Engineer: What surface does this minibinder cover? The target is a LytR/AlgR family response regulator transcription factor from Bacteroidales, possibly just one domain.

Target sequence: MNKIKAVIIEDEFPAARLLNKMIQKVRPEWEVTVLPGTIEGAVSWFNENPHPDIIFLDIQLNDGISFIFIEQAQPQSMIVFTTAYDEYAVRAFTVNSIDYLLKPIHEERLLEAILKFERLFALSSEYTYHYCPLKMDKVK

Starting binder: SEKEREKVMLLLSIEILKAMLDRALRKGFISKEDYERVKKKIDELKRRVEEGKEEFNDLLKALREIYMEIREYTKEGKERQ

This is the structural model for those sequences.
């Protein structure tokens, strides 16, 4: 079984480092890569590399809102959003993600998101299901 | 279709702009006058997206400009606090 490949897209480097450490603590076997915290840089990376199994994606990036990254890169990855904006977490969850983590990220919430990913990933290995870009649900 | 997907993604991004702007006001990072001015820009961008007559990249450029403006208010506000 190949290692799970995870990517972090976060524009604040200390936050990216912290999340990386938290993921490695609960899943030391995962291969975690921290990408540039821009839409442009992340899209470039996805154009040049195999897509990861899971993305931890900040809604806000240095050069825009990460929904635009999803449209431009059309990642074949499951997405967990991260954000400081708790009143809108439900909208992002219902459209483009398997889970949603409010900053500051708590270990229990991260573990729950990881476990959900692993359950869905095991199921998707029996069927080809590409959630992202997902079938579009409206936010409004 | 590609056009429908682009429209949905722009509309979702506009909802995030609204949330960012509202938060900036609640945190005191932006004046009420500047809030109303930026809110009008967001509403106009939404209308442009809903009309569907402009190219995706033109709408994306406008979206990014508003995003960067709100982000600048947030950055300046945090520095004062």
């Amino acid at each position: 079984m190949n290692k799970i490949k995870a990517v972090i897209i976060e524009d604040e480097f200390p936050a990216a480092r912290l999340l990386n450490k938290m993921i490695q603590k609960v899943r030391p076997e995962w291969e975690v890569t921290v990408l540039p915290g821009t839409i442009e840089g992340a899209v470039s990376w996805f154009n040049e590399n195999p897509h990861p199994d899971i993305i931890f994606l900040d809604i806000q990036l240095n050069d825009g809102i990460s929904f635009i990254f999803i449209e431009q890169a059309q990642p074949q990855s499951m997405i967990v959003f991260t954000t400081a904006y708790d009143e809108y977490a439900v909208r992002a969850f219902t459209v483009n993600s398997i889970d949603y983590l409010l900053k500051p990220i708590h270990e229990e919430r991260l573990l729950e998101a990881i476990l959900k990913f692993e359950r869905l990933f095991a199921l998707s290995s029996e069927y080809t299901y590409h959630y992202c870009p997902l079938k579009m649900d409206k936010v409004k | 279709s590609e056009k429908e997907r682009e429209k949905v993604m722009l509309l979702l991004s506009i909802e995030i702009l609204k949330a960012m702007l509202d938060r900036a006001l609640r945190k005191g990072f932006i004046s009420k006058e500047d809030y109303e001015r930026v809110k009008k820009k967001i509403d106009e961008l939404k209308r442009r997206v809903e009309e569907g007559k402009e190219e995706f990249n033109d709408l994306l450029k406008a979206l990014r400009e508003i995003y960067m403006e709100i982000r600048e208010y947030t950055k300046e506000g945090k520095e004062r606090q």

Analyst: It covers a hydrophobic patch around the target's I59, I65, F67 and I68, bordered by E71, Y85, Y88 and the polar Q60–G64 loop. Binder helices 1 and 3 lie across it. Every structure and effect here comes from a prediction model's assessment of the interface, with nothing measured.

Engineer: Each step mutates the incumbent, the best design so far. Which way does L10Q + R64S move binding?

Analyst: Downward, in the prediction. Binder L10 only grazes target I68, while binder R64 hydrogen-bonds to the backbone of target D63. Serine is probably too short for that, but the variant has no reliable pose to check.

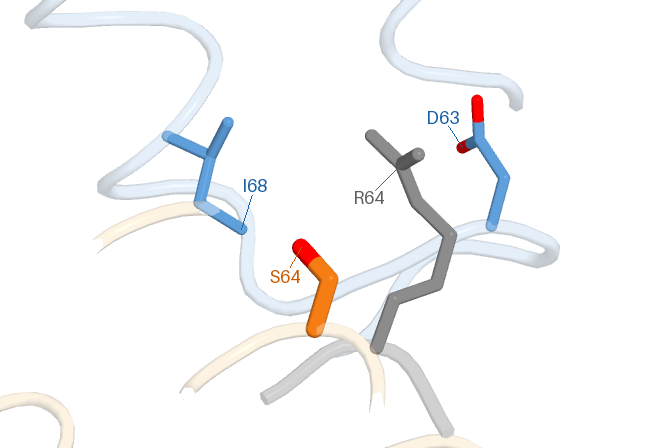
Binder R64S near target D63 and I68, with the old side chain gray, the new one orange and target residues blue. Here and below, any dashes link polar atoms that lie close in one sampled model; the description keeps to bonds found in a majority of the models.

Engineer: Does V8M + R71N outperform the incumbent?

Analyst: No, predicted performance is on par. Neither residue at binder position 8 makes steady contact. Binder N71 merely brushes the loop, giving up arginine's salt bridge to target D11 and hydrogen bonds to N62. Those bonds appear dispensable here.

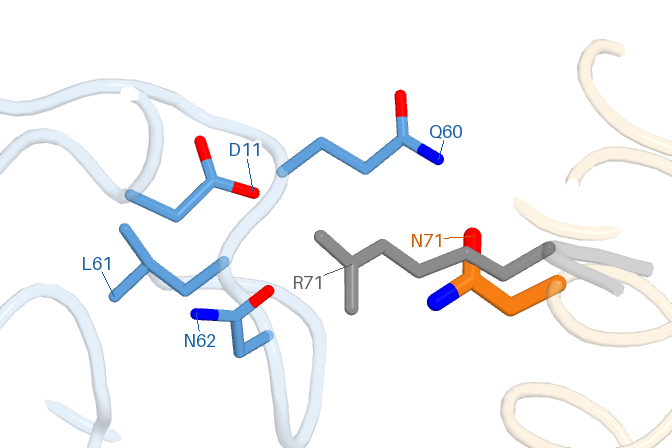
Binder R71N near target D11, Q60 and N62.

Engineer: What would you estimate for A19V + E50K?

Analyst: It likely maintains binding. Binder V19 rests against target Y88 as alanine does, and position 50, on helix 2, has no steady contact with either charge.

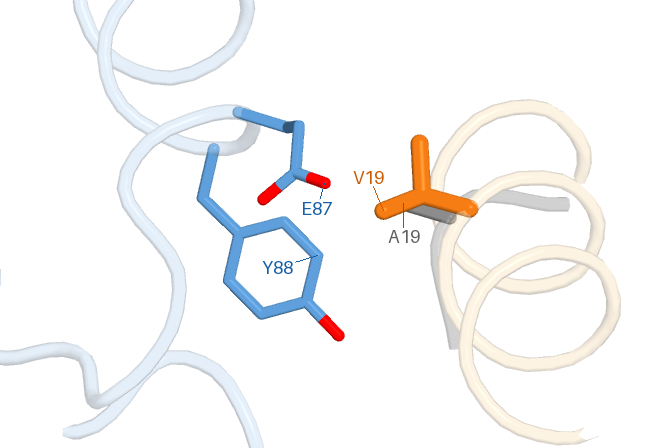
Binder A19V beside target E87 and Y88.

Engineer: True or false: M20Y + R26H boosts affinity.

Analyst: False; predicted affinity falls sharply, with no dependable pose. In the incumbent, binder M20 lies against target Q60, and binder R26 hardly reaches target E87. A rigid ring may not fit where flexible methionine does.

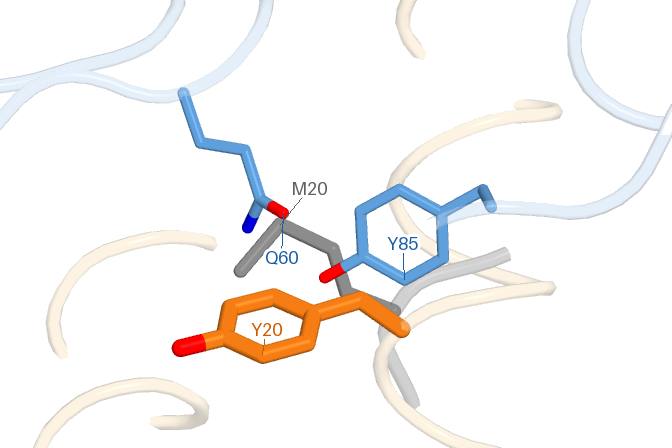
Binder M20Y near target Q60 and Y85.

Engineer: How would you classify S13Y + R26N?

Analyst: Strongly detrimental, as modelled, and the placement is uncertain. Binder R26 is peripheral, but the small S13 sits against target I65, so I suspect tyrosine crowds the patch.

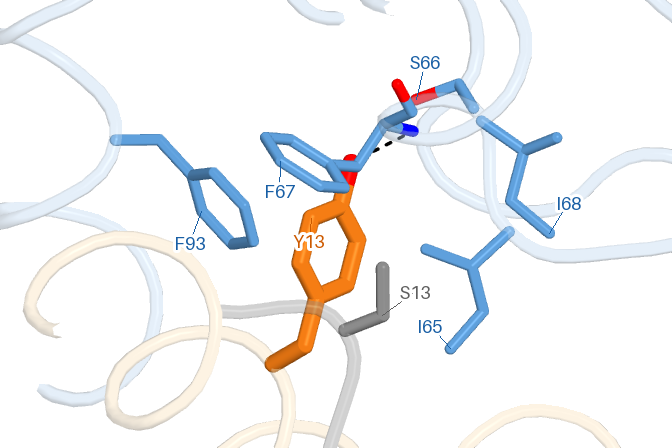
Binder S13Y near target I65, F67 and I68.

Engineer: In which direction does L12N + L17F take binding?

Analyst: It is predicted to deteriorate, with no clear pose. Binder L12 covers target F67, and binder L17 meets target I65. Asparagine's polarity or phenylalanine's bulk could each disturb that packing.

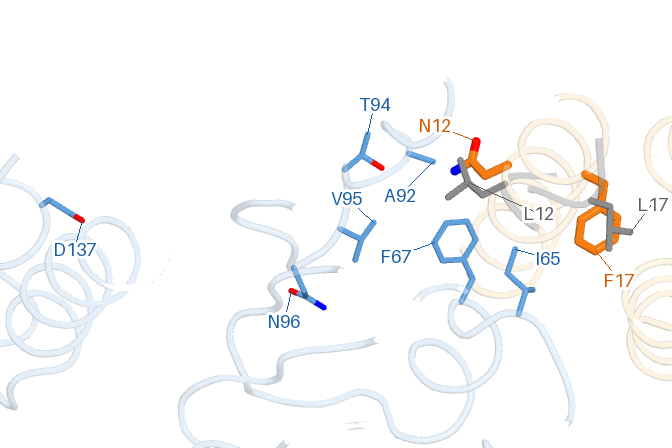
Binder L12N + L17F around target I65 and F67.

Engineer: Is it correct that V8Y + M9Y beats the incumbent?

Analyst: Correct, by a large predicted margin, so it becomes the incumbent. Binder M9 touches only target E71, whereas Y9 spreads over F67, I70 and E71. Binder Y8 hydrogen-bonds to the backbone of target T94, where valine has no steady contact. Covering more hydrophobic surface plausibly helps, though the two mutations' shares cannot be separated.

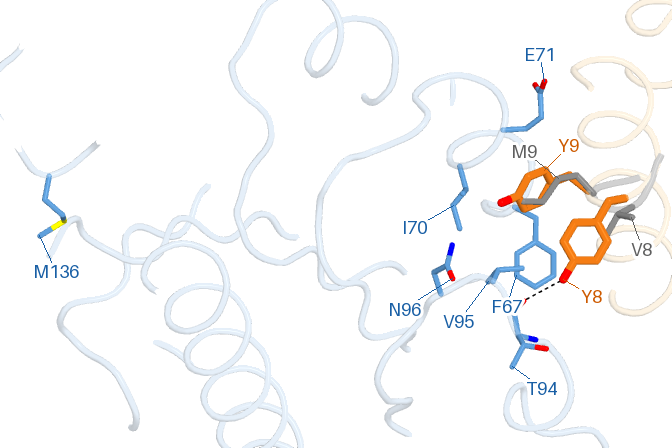
Binder V8Y + M9Y near target F67, I70, E71 and T94.

Engineer: Does Y9N + S13Y improve, impair or maintain binding?

Analyst: It likely impairs it severely. Binder N9 hydrogen-bonds to target E71 but leaves F67 and I70. Binder Y13 trades target I65 for F67 and also bonds to E71. The pose shifts, pulling binder L12 off target F67 and binder I16 off target I59. The new hydrogen bonds apparently cannot replace that packing.

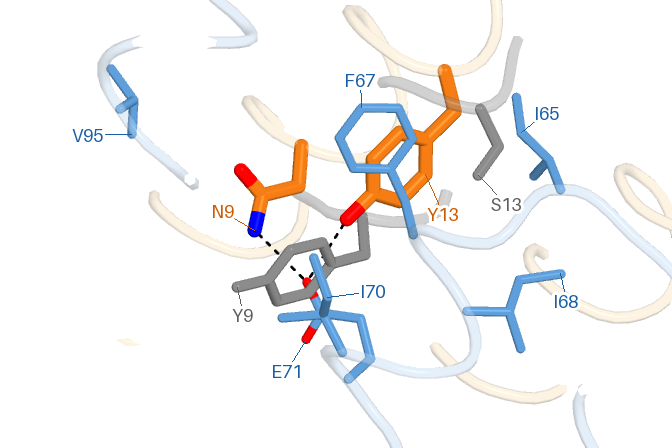
Binder Y9N + S13Y near target I65, F67, I70 and E71.

Engineer: Would R5K + Y9E raise affinity?

Analyst: No, computed affinity drops steeply, and no trustworthy pose emerges. Lysine keeps the charge that binder R5 uses to pair with target E71. Glutamate at binder position 9, however, removes the ring and probably repels E71.

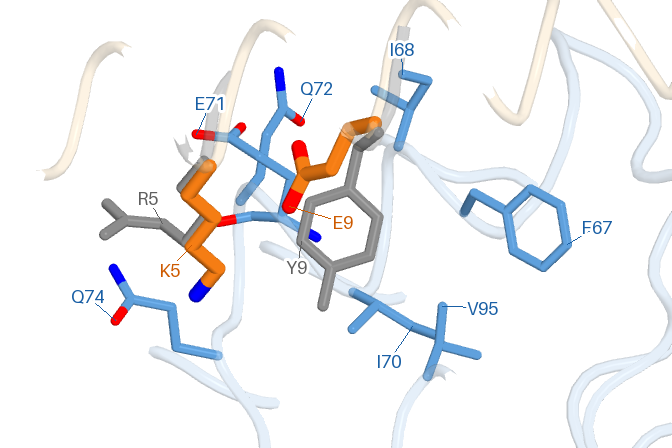
Binder R5K + Y9E laid onto the incumbent's pose, near target F67, I70 and E71.

Engineer: Is A19V + F56Y enhancing, neutral or detrimental?

Analyst: Enhancing, by prediction, and both mutations carry into the new incumbent. Binder position 19 still meets target Y88. On helix 3, binder Y56 keeps phenylalanine's packing against target E71 and adds a hydrogen bond to it. Since A19V changes little alongside E50K, that hydroxyl is the likelier contributor, though it is never tested alone.

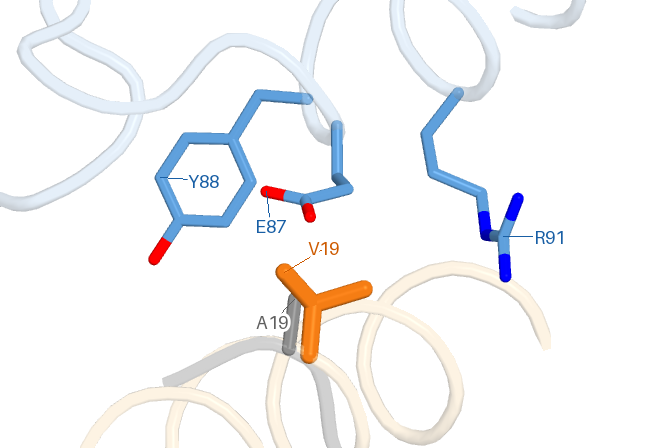
Binder A19V near target E87, Y88 and R91.

Engineer: Where does I16F + Y67F send binding?

Analyst: The prediction shows no directional change, so the incumbent stays. Binder F16 keeps isoleucine's contacts with target I59, I65 and F67 and extends to Y85 and F93. Binder F67 stays on the loop but lacks tyrosine's hydrogen bond to the backbone of target L61. Gain and loss may cancel.

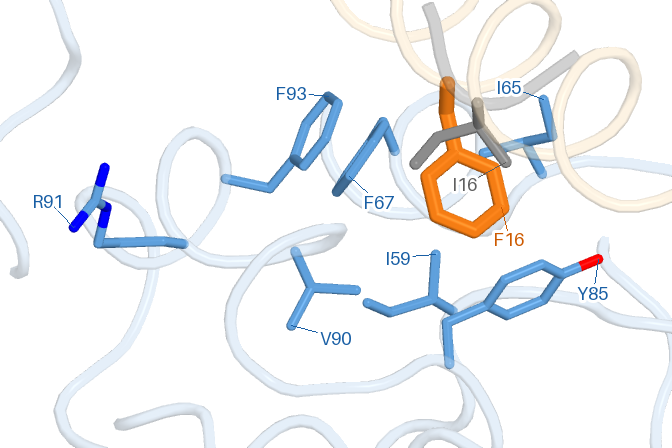
Binder I16F among target I59, I65, F67, Y85 and F93.

Engineer: Does Y56L + L63I outperform the incumbent?

Analyst: No, it is predicted to underperform badly. Binder L56 scarcely reaches target E71, losing tyrosine's hydrogen bond and most of its packing. Binder I63 loses leucine's contact with target I68, suggesting that where a side chain branches matters even at equal size.

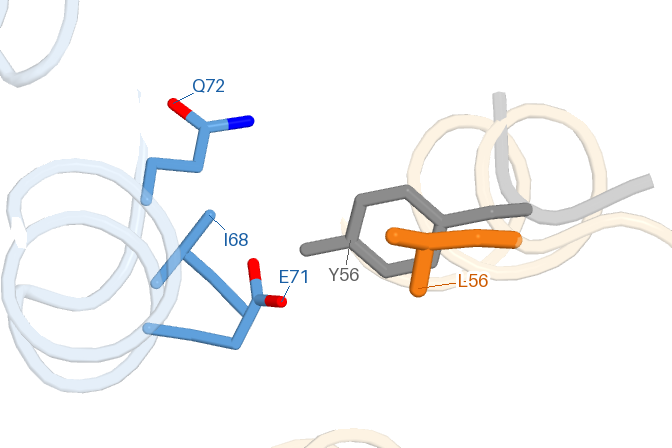
Binder Y56L near target I68, E71 and Q72.

Engineer: What is your estimate for Y9K + R71M?

Analyst: It likely impairs binding greatly, leaving no credible pose. Methionine cannot form binder R71's salt bridge to target D11 or its side-chain hydrogen bonds to the loop. Yet R71N is tolerated with V8M, so I suspect the missing binder Y9 ring, even though lysine complements target E71's charge.

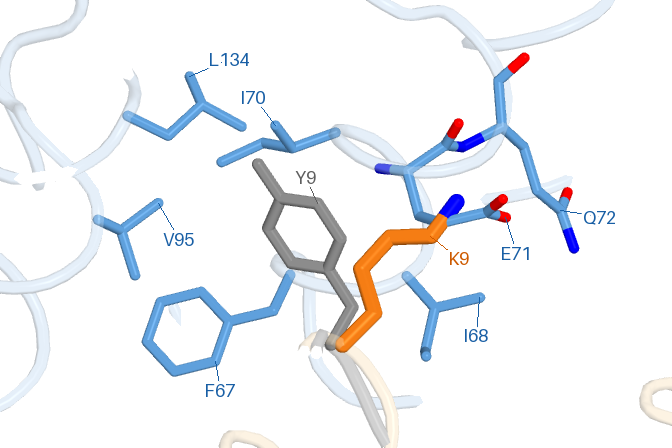
Binder Y9K laid onto the incumbent's pose, near target F67, I70 and E71.

Engineer: True or false: E15Q + Y67W increases affinity.

Analyst: False; expected affinity goes far down. Binder Q15 touches target F93, where the incumbent's glutamate has no steady partner. Binder W67 stays on target G64 and I65, exchanging the L61 backbone hydrogen bond for one to Q60. These contacts don't explain so large a loss.

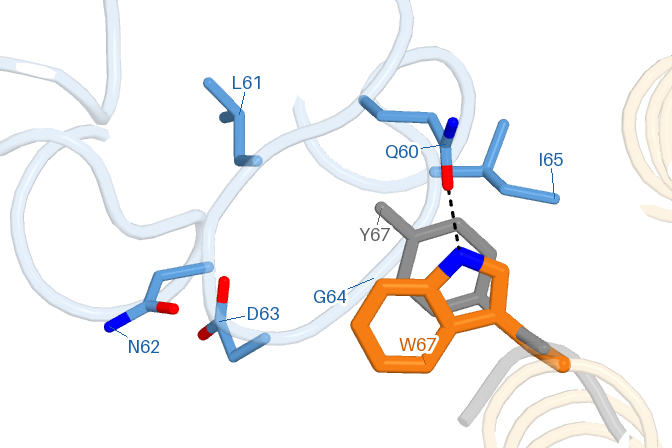
Binder Y67W against the target's Q60–I65 stretch.

Engineer: How do you class E6N + S13R?

Analyst: As very detrimental in the model, with the pose unresolved. Replacing binder E6 should relieve repulsion from target E71. But binder position 13 takes on a long, charged side chain beside hydrophobic target I65, which may outweigh any relief.

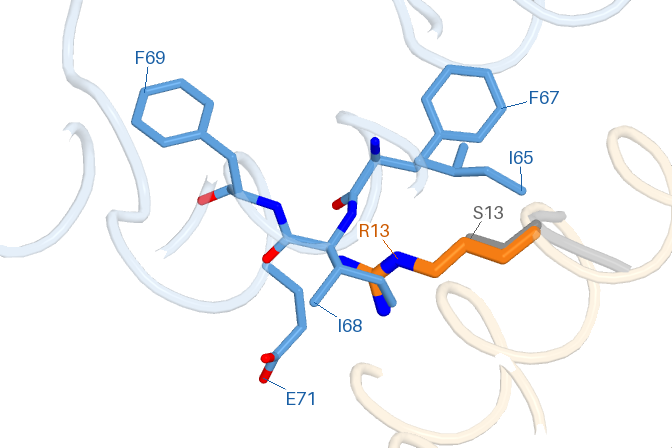
Binder E6N + S13R, shown at position 13 and laid onto the incumbent's pose, near target I65, F67 and I68.

Engineer: Which way does binding go with L63R + M68Q?

Analyst: Steeply downward, as computed, without a convincing pose. Binder M68 only skims target N62, while binder L63 rests on target I68. Putting a charge in that nonpolar contact is the likelier problem.

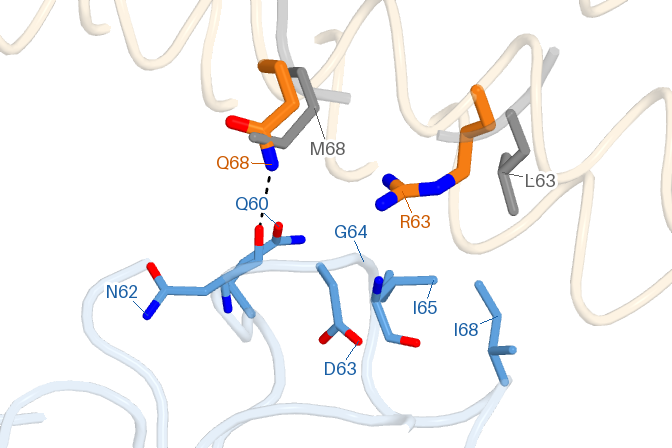
Binder L63R + M68Q near target N62, I65 and I68.

Engineer: Is it correct that Y9Q + R23H surpasses the incumbent?

Analyst: Incorrect; its predicted binding is far weaker. Binder H23 still contacts target Y85, as arginine does. Binder Q9 retains target E71 but loses F67 and I70, again pointing to the ring's hydrophobic coverage.

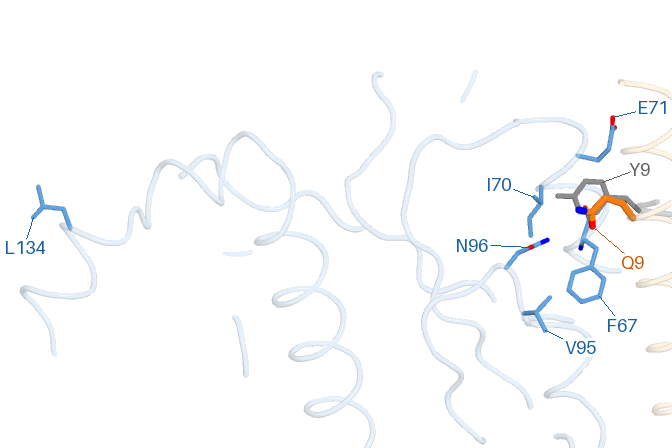
Binder Y9Q near target F67, I70 and E71.

Engineer: What effect do you estimate for Y9L + S13K?

Analyst: It likely impairs binding heavily, and the model cannot place the variant reliably. Leucine is hydrophobic but lacks binder Y9's broad face, while binder K13 brings bulk and charge toward target I65. Either could be responsible.

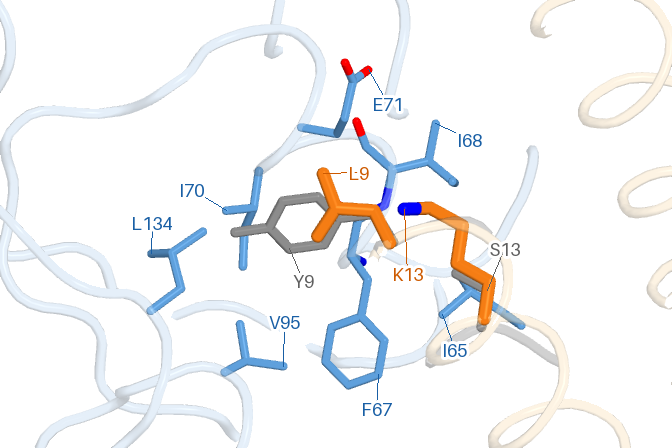
Binder Y9L + S13K laid onto the incumbent's pose, near target I65, F67, I70 and E71.

Engineer: Which design is best overall?

Analyst: The one carrying V8Y + M9Y + A19V + F56Y. It has a confidently modelled interface and is predicted to bind far better than the start.

Final binder: SEKEREKYYLLLSIEILKVMLDRALRKGFISKEDYERVKKKIDELKRRVEEGKEEYNDLLKALREIYMEIREYTKEGKERQ

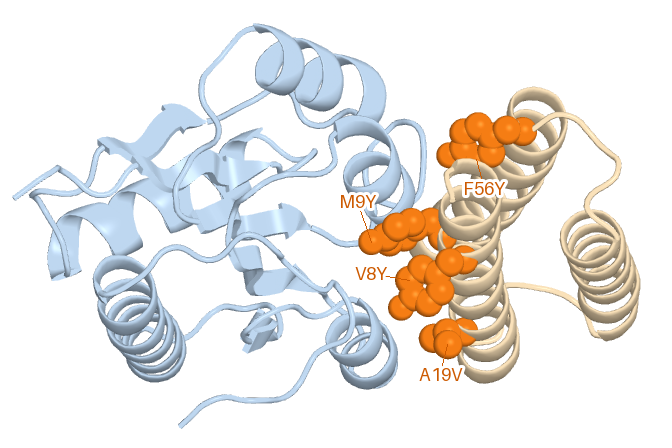
The final complex, with the target pale blue, the binder pale orange and side chains that differ from the start as orange spheres.

Engineer: What does this target want from a binder?

Analyst: The predictions favor close hydrophobic packing with polar contacts around it. They favor tyrosine at binder position 9, spanning target F67, I70 and E71, and another at 56, hydrogen-bonding to E71 alongside binder R5's salt bridge. Binder Y8 accompanies the largest gain, but its bond to target T94 is not among the final design's steady contacts.

Binder L12, I16 and L17 cover target I59, I65 and F67, while binder L60 and L63 cover target I68. Binder M20 and Y67 meet the target loop, and binder V19 and R23 meet target Y88 and Y85. Binder position 13 seems to need a small residue, whereas 16, 19 and 71 show some latitude.

The predictions argue against losing the ring at binder position 9 or 56, adding bulk at 13, or replacing leucine at 12 or 63. Variants with binder Y20, W67 or S64 also fare worse. Because mutations always come in pairs, each single-position preference remains an inference.